User: The target is an EfeO-type cupredoxin-like domain-containing protein from an Actinomycetes bacterium.

Target sequence: MQHLPWRAAALITALAASSMTLVACGDDSSTGSPASTGVTQVITISYTGGKIEGGGRKQVAKGSTVTLQVTSDIVDEVHLHGYDKAVNTVANQPVQIVFKADASGVFEVELEKKGLKLVDIEVK

Starting nanobody, numbered sequentially along the chain: EVQLVESGGGLVQTGDSLRLSCAASGSSSSIKRMAWFRQAPGKQRELVARVKLNGRTRYADFAKVRFTISRDTAKQTVYLQMSSLRPEDTAVYYCAVDVGFRTYWGQGTQVTVSS

Predicted starting complex, target first:
Amino acid sequence: MQHLPWRAAALITALAASSMTLVACGDDSSTGSPASTGVTQVITISYTGGKIEGGGRKQVAKGSTVTLQVTSDIVDEVHLHGYDKAVNTVANQPVQIVFKADASGVFEVELEKKGLKLVDIEVK
Amino acid sequence: EVQLVESGGGLVQTGDSLRLSCAASGSSSSIKRMAWFRQAPGKQRELVARVKLNGRTRYADFAKVRFTISRDTAKQTVYLQMSSLRPEDTAVYYCAVDVGFRTYWGQGTQVTVSS
Repeated sequence: MQHLPWRAAALITALAASSMTLVACGDDSSTGSPASTGVTQVITISYTGGKIEGGGRKQVAKGSTVTLQVTSDIVDEVHLHGYDKAVNTVANQPVQIVFKADASGVFEVELEKKGLKLVDIEVK
Repeated sequence: EVQLVESGGGLVQTGDSLRLSCAASGSSSSIKRMAWFRQAPGKQRELVARVKLNGRTRYADFAKVRFTISRDTAKQTVYLQMSSLRPEDTAVYYCAVDVGFRTYWGQGTQVTVSS
């Protein structure tokens, strides 16, 4: 019974039943573009042989779901500033950051250990 | 605009210690990460160490034993204590800080370790 200590996943059931201000106010929906369910934008970057493909500045629609796919020939960490998402790379395997682009601005994506900017994502 | 001022570099001998400092100013937003990078001649820039606002650190493998990063949030300053310096530690050391949506970089301070 309790003598199977294999991969014990501690499920911490912490339901903060309150706290979430369901303040729908402060929504930053802009005029002109309705919130798009199912709108997906993909940004594909490769870093191979010291060269960046697919870099520069990429525009995405505010409110869209964005998939940032990065393939790197080195082991590093992709970091998306502002949204503060990160993923470790595995040499020559694509990795992804998926985020909802609900904050406007220009957000830098870098390889953290290399200190190298891969792309700027402009959300407007 | 964020301004970064590095200091503490110089010429030292193998086995010496140095302490680098970097003071950040001009930001109204919290500094999320403070870091030291270095670039040796003919090499690409590389992380030495970084510290986040919550105190979590990361070190490059070459730095884990010999270097210590720390920050003073009240002064918006990051330090790198370097011990047991070796000639291969010779590089320009750069301060980097994350504010808002990007990383800001200092001008760099030279560290030269003679044999």

All structures and binding effects are computed predictions, not measurements.

What happens on mutating the binder's valine 99 to aspartate?

Advisor: The mutation is predicted to be beneficial and enters the parent sequence. Neither residue at this CDR3 position holds a steady target contact, so the effect may be indirect. The binder's Arg33, Asp98 and Gly100 gain hydrogen bonds to the target's His79, His81 and Gly82, respectively, while its Arg58, Phe101 and Thr103 lose contacts with the target's Glu112, Val106 and His81.

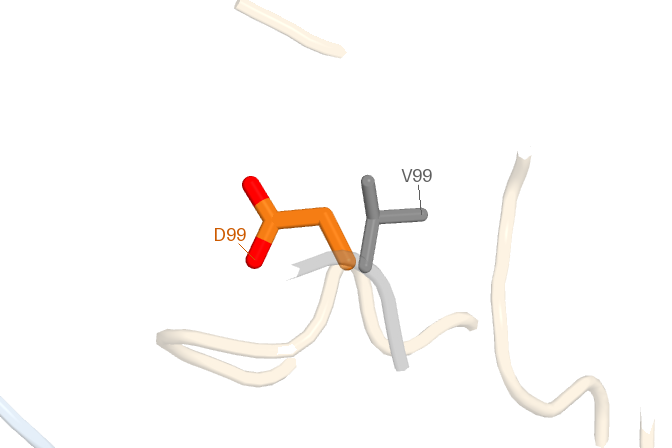
Valine 99 to aspartate, with the old side chain gray and the new one orange; target residues, otherwise blue, are too distant to appear. The close-ups each come from a single predicted structure, whose polar contacts are dashed; some don't hold up in repeat predictions, and the text doesn't count them.

User: What about aspartate 98 to asparagine with phenylalanine 101 to tryptophan?

Advisor: This variant comes out far behind in the prediction and is dropped. In the parent's CDR3, Asp98 hydrogen-bonds to the target's His81, while Phe101 rests against the target's Phe107 and pairs backbones with its Glu108. The variant cannot be placed reliably, so its contacts are unknown and neither mutation can be singled out.

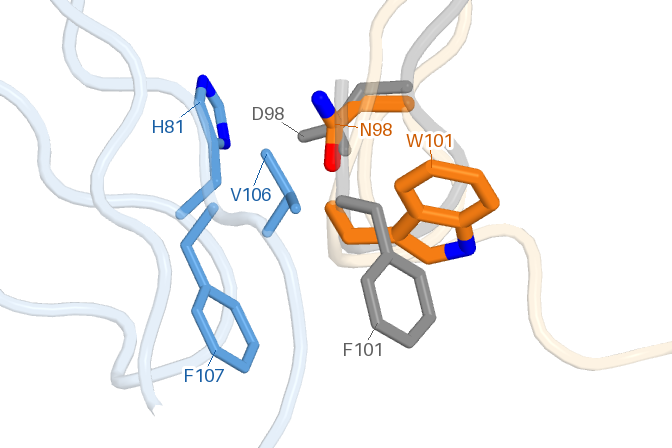
Aspartate 98 to asparagine and phenylalanine 101 to tryptophan, with target His81, Val106 and Phe107.

User: And asparagine 54 to aspartate with glycine 100 to isoleucine?

Advisor: The predicted effect is strongly positive, and both are kept. Position 54, in CDR2, has no steady contact before or after, and Ile100 retains glycine's backbone hydrogen bond to the target's Gly82. The binder's Arg58 and Thr103 regain their links to the target's Glu112 and His81, though its Arg33 and Phe37 lose contacts with the target's His79 and Lys114. Replacing glycine may stiffen CDR3, but the credit cannot be divided.

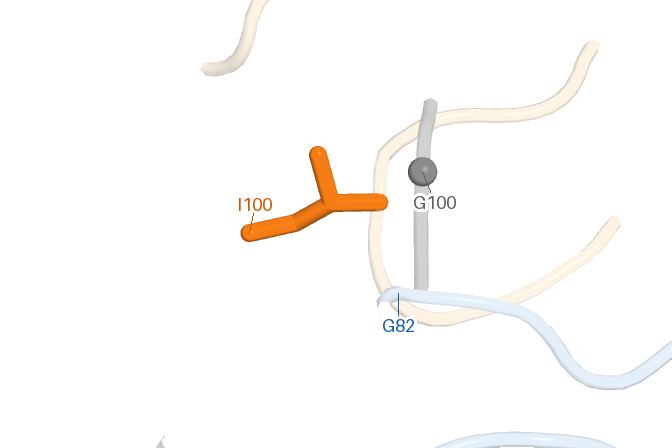
Glycine 100 to isoleucine, beside target Gly82.

User: How does arginine 50 to phenylalanine fare?

Advisor: It is predicted to bind much more weakly, so the parent sequence stands. Arg50, in CDR2, forms a salt bridge with the target's Glu112. Phenylalanine only grazes that glutamate, and the loss of charge pairing probably explains the drop.

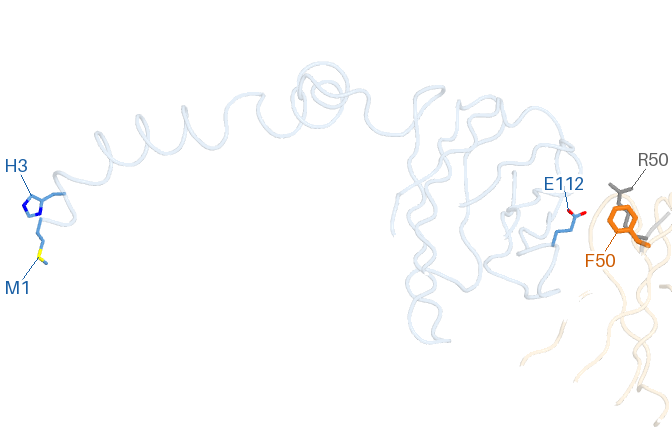
Arginine 50 to phenylalanine, with target Met1, His3 and Glu112.

User: What does serine 28 to aspartate do?

Advisor: It is predicted to be neutral and is not carried forward. This CDR1 position has no lasting target contact with either side chain, so the added charge apparently finds no partner.

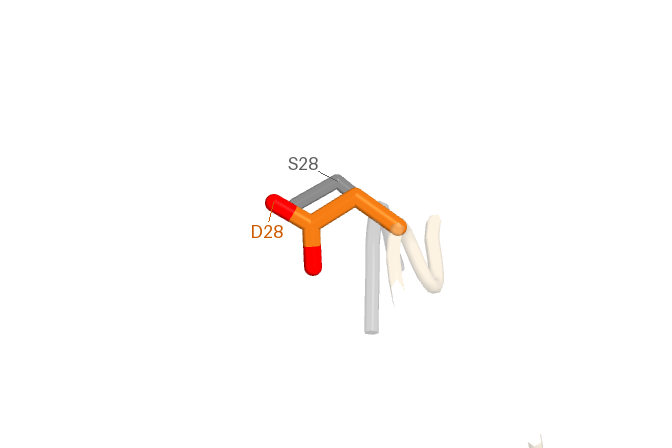
Serine 28 to aspartate, with no target residue near enough to draw.

User: What about phenylalanine 101 to valine with threonine 103 to valine?

Advisor: The variant is far less likely to bind, by the model, and is set aside. The parent's Thr103 hydrogen-bonds to the target's His81 and Glu110, with a backbone bond to Glu108. Valine lacks threonine's hydroxyl, and at 101 it offers no ring to the target's Phe107. Either loss could matter, but no dependable complex emerges to check.

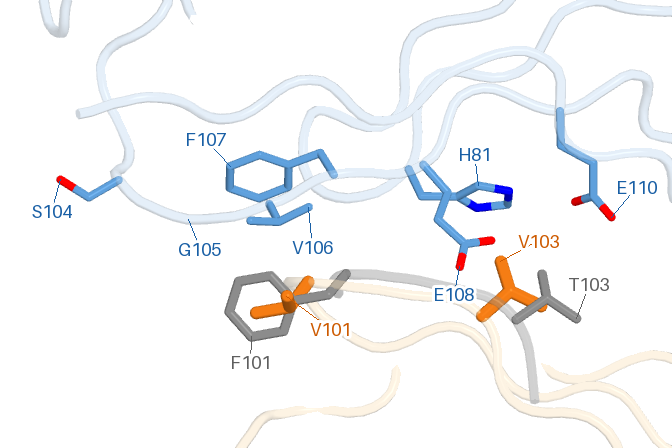
Phenylalanine 101 to valine and threonine 103 to valine, near target His81, Phe107, Glu108 and Glu110.

User: And aspartate 98 to asparagine with phenylalanine 101 to glutamate?

Advisor: The pair is predicted to be strongly deleterious, and neither is kept. The binder's Asn98 still hydrogen-bonds to the target's His81 and removes a negative charge near its Glu110. The binder's Glu101 still meets the target's Phe107 and Glu108. A carboxylate probably suits that aromatic neighbor poorly, although this variant does not isolate it.

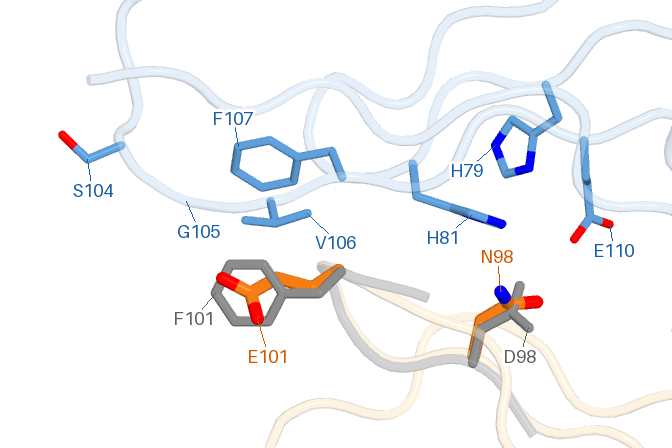
Aspartate 98 to asparagine and phenylalanine 101 to glutamate, near target His81, Phe107 and Glu110.

User: What comes of arginine 102 to alanine?

Advisor: Predicted binding is much weaker, so arginine stays. This CDR3 side chain lies against the target's Glu108, whereas alanine makes no steady contact. The binder also shifts, and its Thr103 loses the hydrogen bond to the target's Glu110. The long, positive side chain may help seat the loop on this acidic strand.

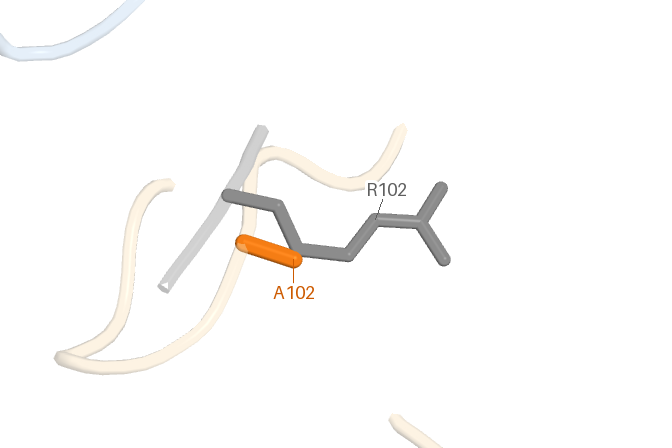
Arginine 102 to alanine, with the old binder superimposed on the new pose.

User: How about serine 29 to arginine with arginine 58 to asparagine?

Advisor: This variant comes out ahead in the prediction and becomes the parent sequence. Position 29, in CDR1, remains without a steady contact, while position 58, in CDR2, gives up salt bridges to the target's Glu77 and Glu112. The binder's Thr103 also loses its bond to the target's His81. However, framework residues Phe37 and Gln44 settle against the target's Lys114, and Gln44 gains a hydrogen bond to the target's Tyr47. These gains may outweigh the losses, but which mutation helps is unclear.

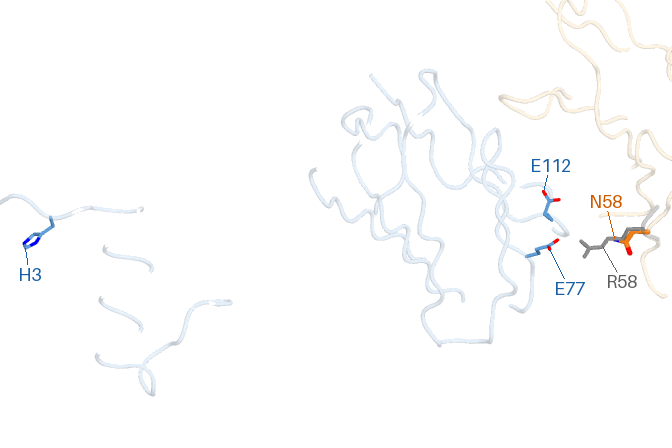
Arginine 58 to asparagine, with target His3, Glu77 and Glu112.

User: What about phenylalanine 101 to aspartate with threonine 103 to tyrosine?

Advisor: The predicted effect is strongly negative, leaving the parent sequence unchanged. The variant's placement is too uncertain to read contacts from. Aspartate would put a charge beside the target's Phe107, and tyrosine may be too bulky to reproduce threonine's hydrogen bond to the target's Glu110.

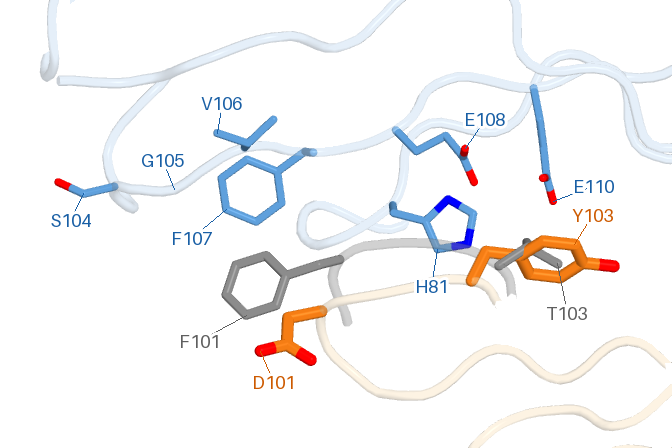
Phenylalanine 101 to aspartate and threonine 103 to tyrosine, overlaid on the parent's pose near target Phe107, Glu108 and Glu110.

User: And phenylalanine 101 to tryptophan alone?

Advisor: It falls far behind in the prediction and is discarded. Tryptophan keeps both the contact with the target's Phe107 and the backbone bond to its Glu108, so local contacts do not explain the result. The binder's Arg33 does lose its salt bridge to the target's Glu110, suggesting that the larger ring disturbs the fit elsewhere.

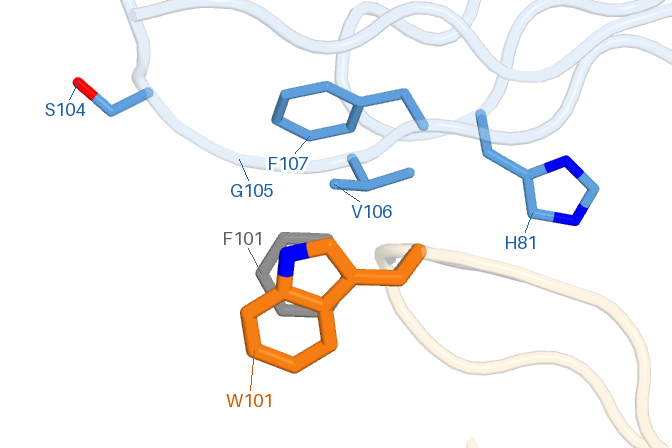
Phenylalanine 101 to tryptophan, near target His81, Val106 and Phe107.

User: What happens with arginine 50 to lysine and arginine 102 to valine?

Advisor: By the model, binding becomes much less likely, so both arginines remain. The parent's Arg50 engages the charge and backbone of the target's Glu112, but lysine only brushes that residue and Glu77. The binder's Val102 just skims the target's His81 and Glu108. Arginine's reach may matter at either site, and here a positive charge alone does not preserve the salt bridge.

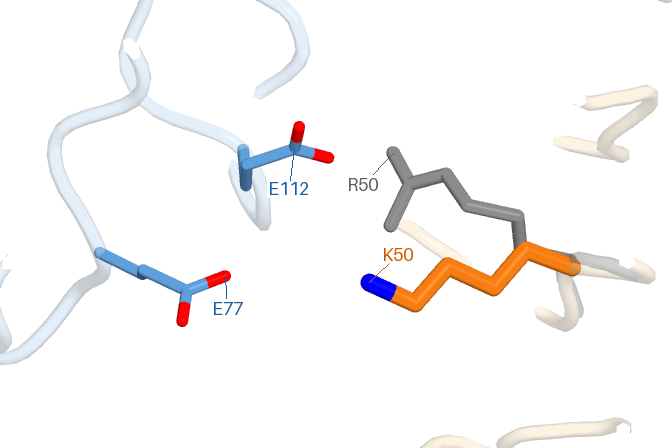
Arginine 50 to lysine, with target Glu77 and Glu112.

User: How does arginine 50 to leucine do?

Advisor: The mutation is predicted to be highly deleterious and is not adopted. Leucine loses both bonds to the target's Glu112, and a regained hydrogen bond from the binder's Thr103 to the target's His81 apparently cannot compensate. Like phenylalanine, it offers no partner for a carboxylate.

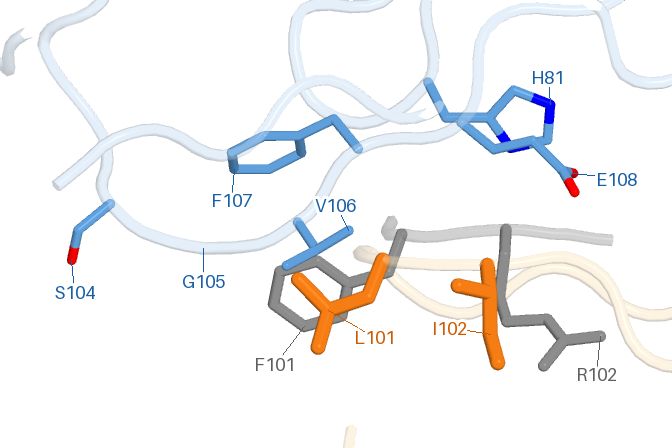
Phenylalanine 101 to leucine and arginine 102 to isoleucine, near target Val106, Phe107 and Glu108.

User: Going back one variant, what about phenylalanine 101 to leucine with arginine 102 to isoleucine?

Advisor: Against the same parent sequence, it is predicted to bind far more weakly and is dropped. It replaces the side chains that meet the target's Phe107 and Glu108, and no reliable arrangement results. Hydrophobicity alone seems insufficient for this pair.

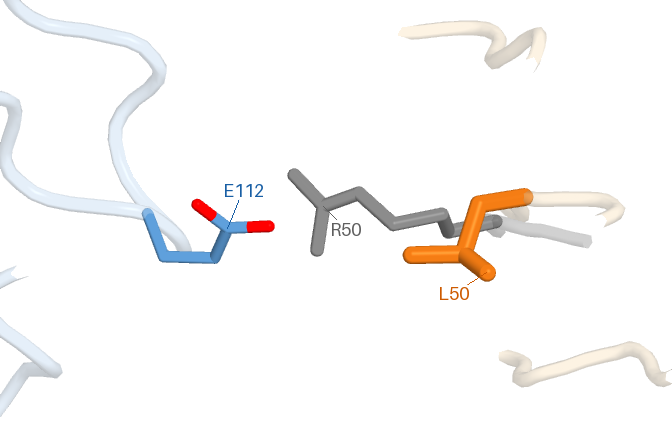
Arginine 50 to leucine, beside target Glu112.

User: What does aspartate 99 to asparagine do?

Advisor: The prediction is essentially unchanged, and aspartate stays. Both residues make only glancing contact with the target's His81, so the negative charge seems unimportant here.

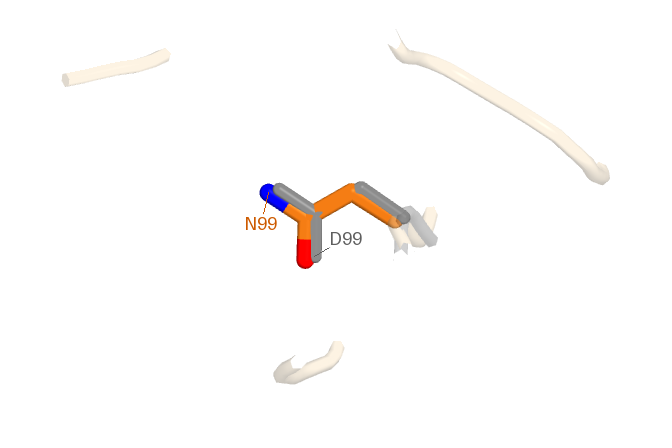
Aspartate 99 to asparagine, with no target residue close enough to show.

User: And isoleucine 100 to leucine with phenylalanine 101 to glycine?

Advisor: The predicted effect is sharply negative, so the parent sequence holds. These positions pair backbones with the target's Gly82 and Glu108 in the parent, but the variant has no trustworthy placement. Glycine removes the ring and may loosen the loop, though leucine could also contribute.

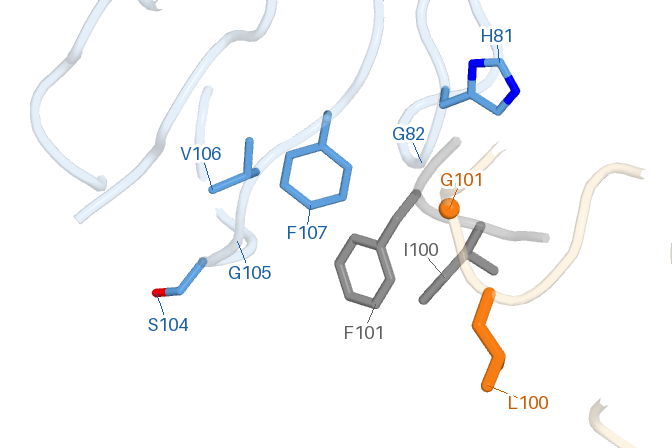
Isoleucine 100 to leucine and phenylalanine 101 to glycine, overlaid on the parent's pose near target His81, Gly82 and Phe107.

User: Which design is best overall?

Advisor: It combines serine 29 to arginine, asparagine 54 to aspartate, arginine 58 to asparagine, valine 99 to aspartate and glycine 100 to isoleucine. It is predicted to bind much more tightly than the start, with a confidently modelled interface.

Its sequence is: EVQLVESGGGLVQTGDSLRLSCAASGSSRSIKRMAWFRQAPGKQRELVARVKLDGRTNYADFAKVRFTISRDTAKQTVYLQMSSLRPEDTAVYYCAVDDIFRTYWGQGTQVTVSS

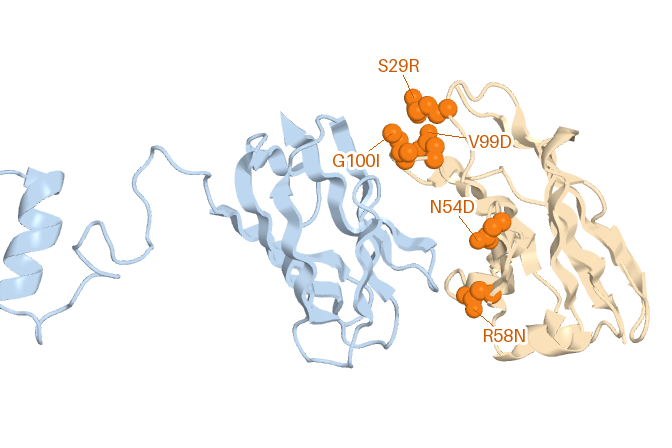
The final complex, with the target pale blue, the binder pale orange and the mutated side chains as orange spheres.

User: What does this target want from a binder?

Advisor: The predictions favor arginine at binder positions 50 and 102, facing the target's Glu112 and Glu108, and phenylalanine at 101 against its Phe107. Single mutations support all three. The favored design also pairs its CDR3 backbone with the target's Gly82 and Glu108, and keeps Thr103 bonded to the target's Glu110.

Other contacts persist but are untested. The binder's Lys32 forms a salt bridge with the target's Asp84, and its Arg33 with the target's Glu110 and Glu112. Framework residues Phe37, Gln44, Arg45, Leu47 and Trp105 hold the target's Lys113 to Gly115.

The predictions disfavor replacing Arg50, shortening Arg102 or enlarging Phe101. Smaller or acidic residues at 101 also fare poorly, though always alongside another mutation. The predicted gains come from changes around these anchors that leave the anchors themselves intact.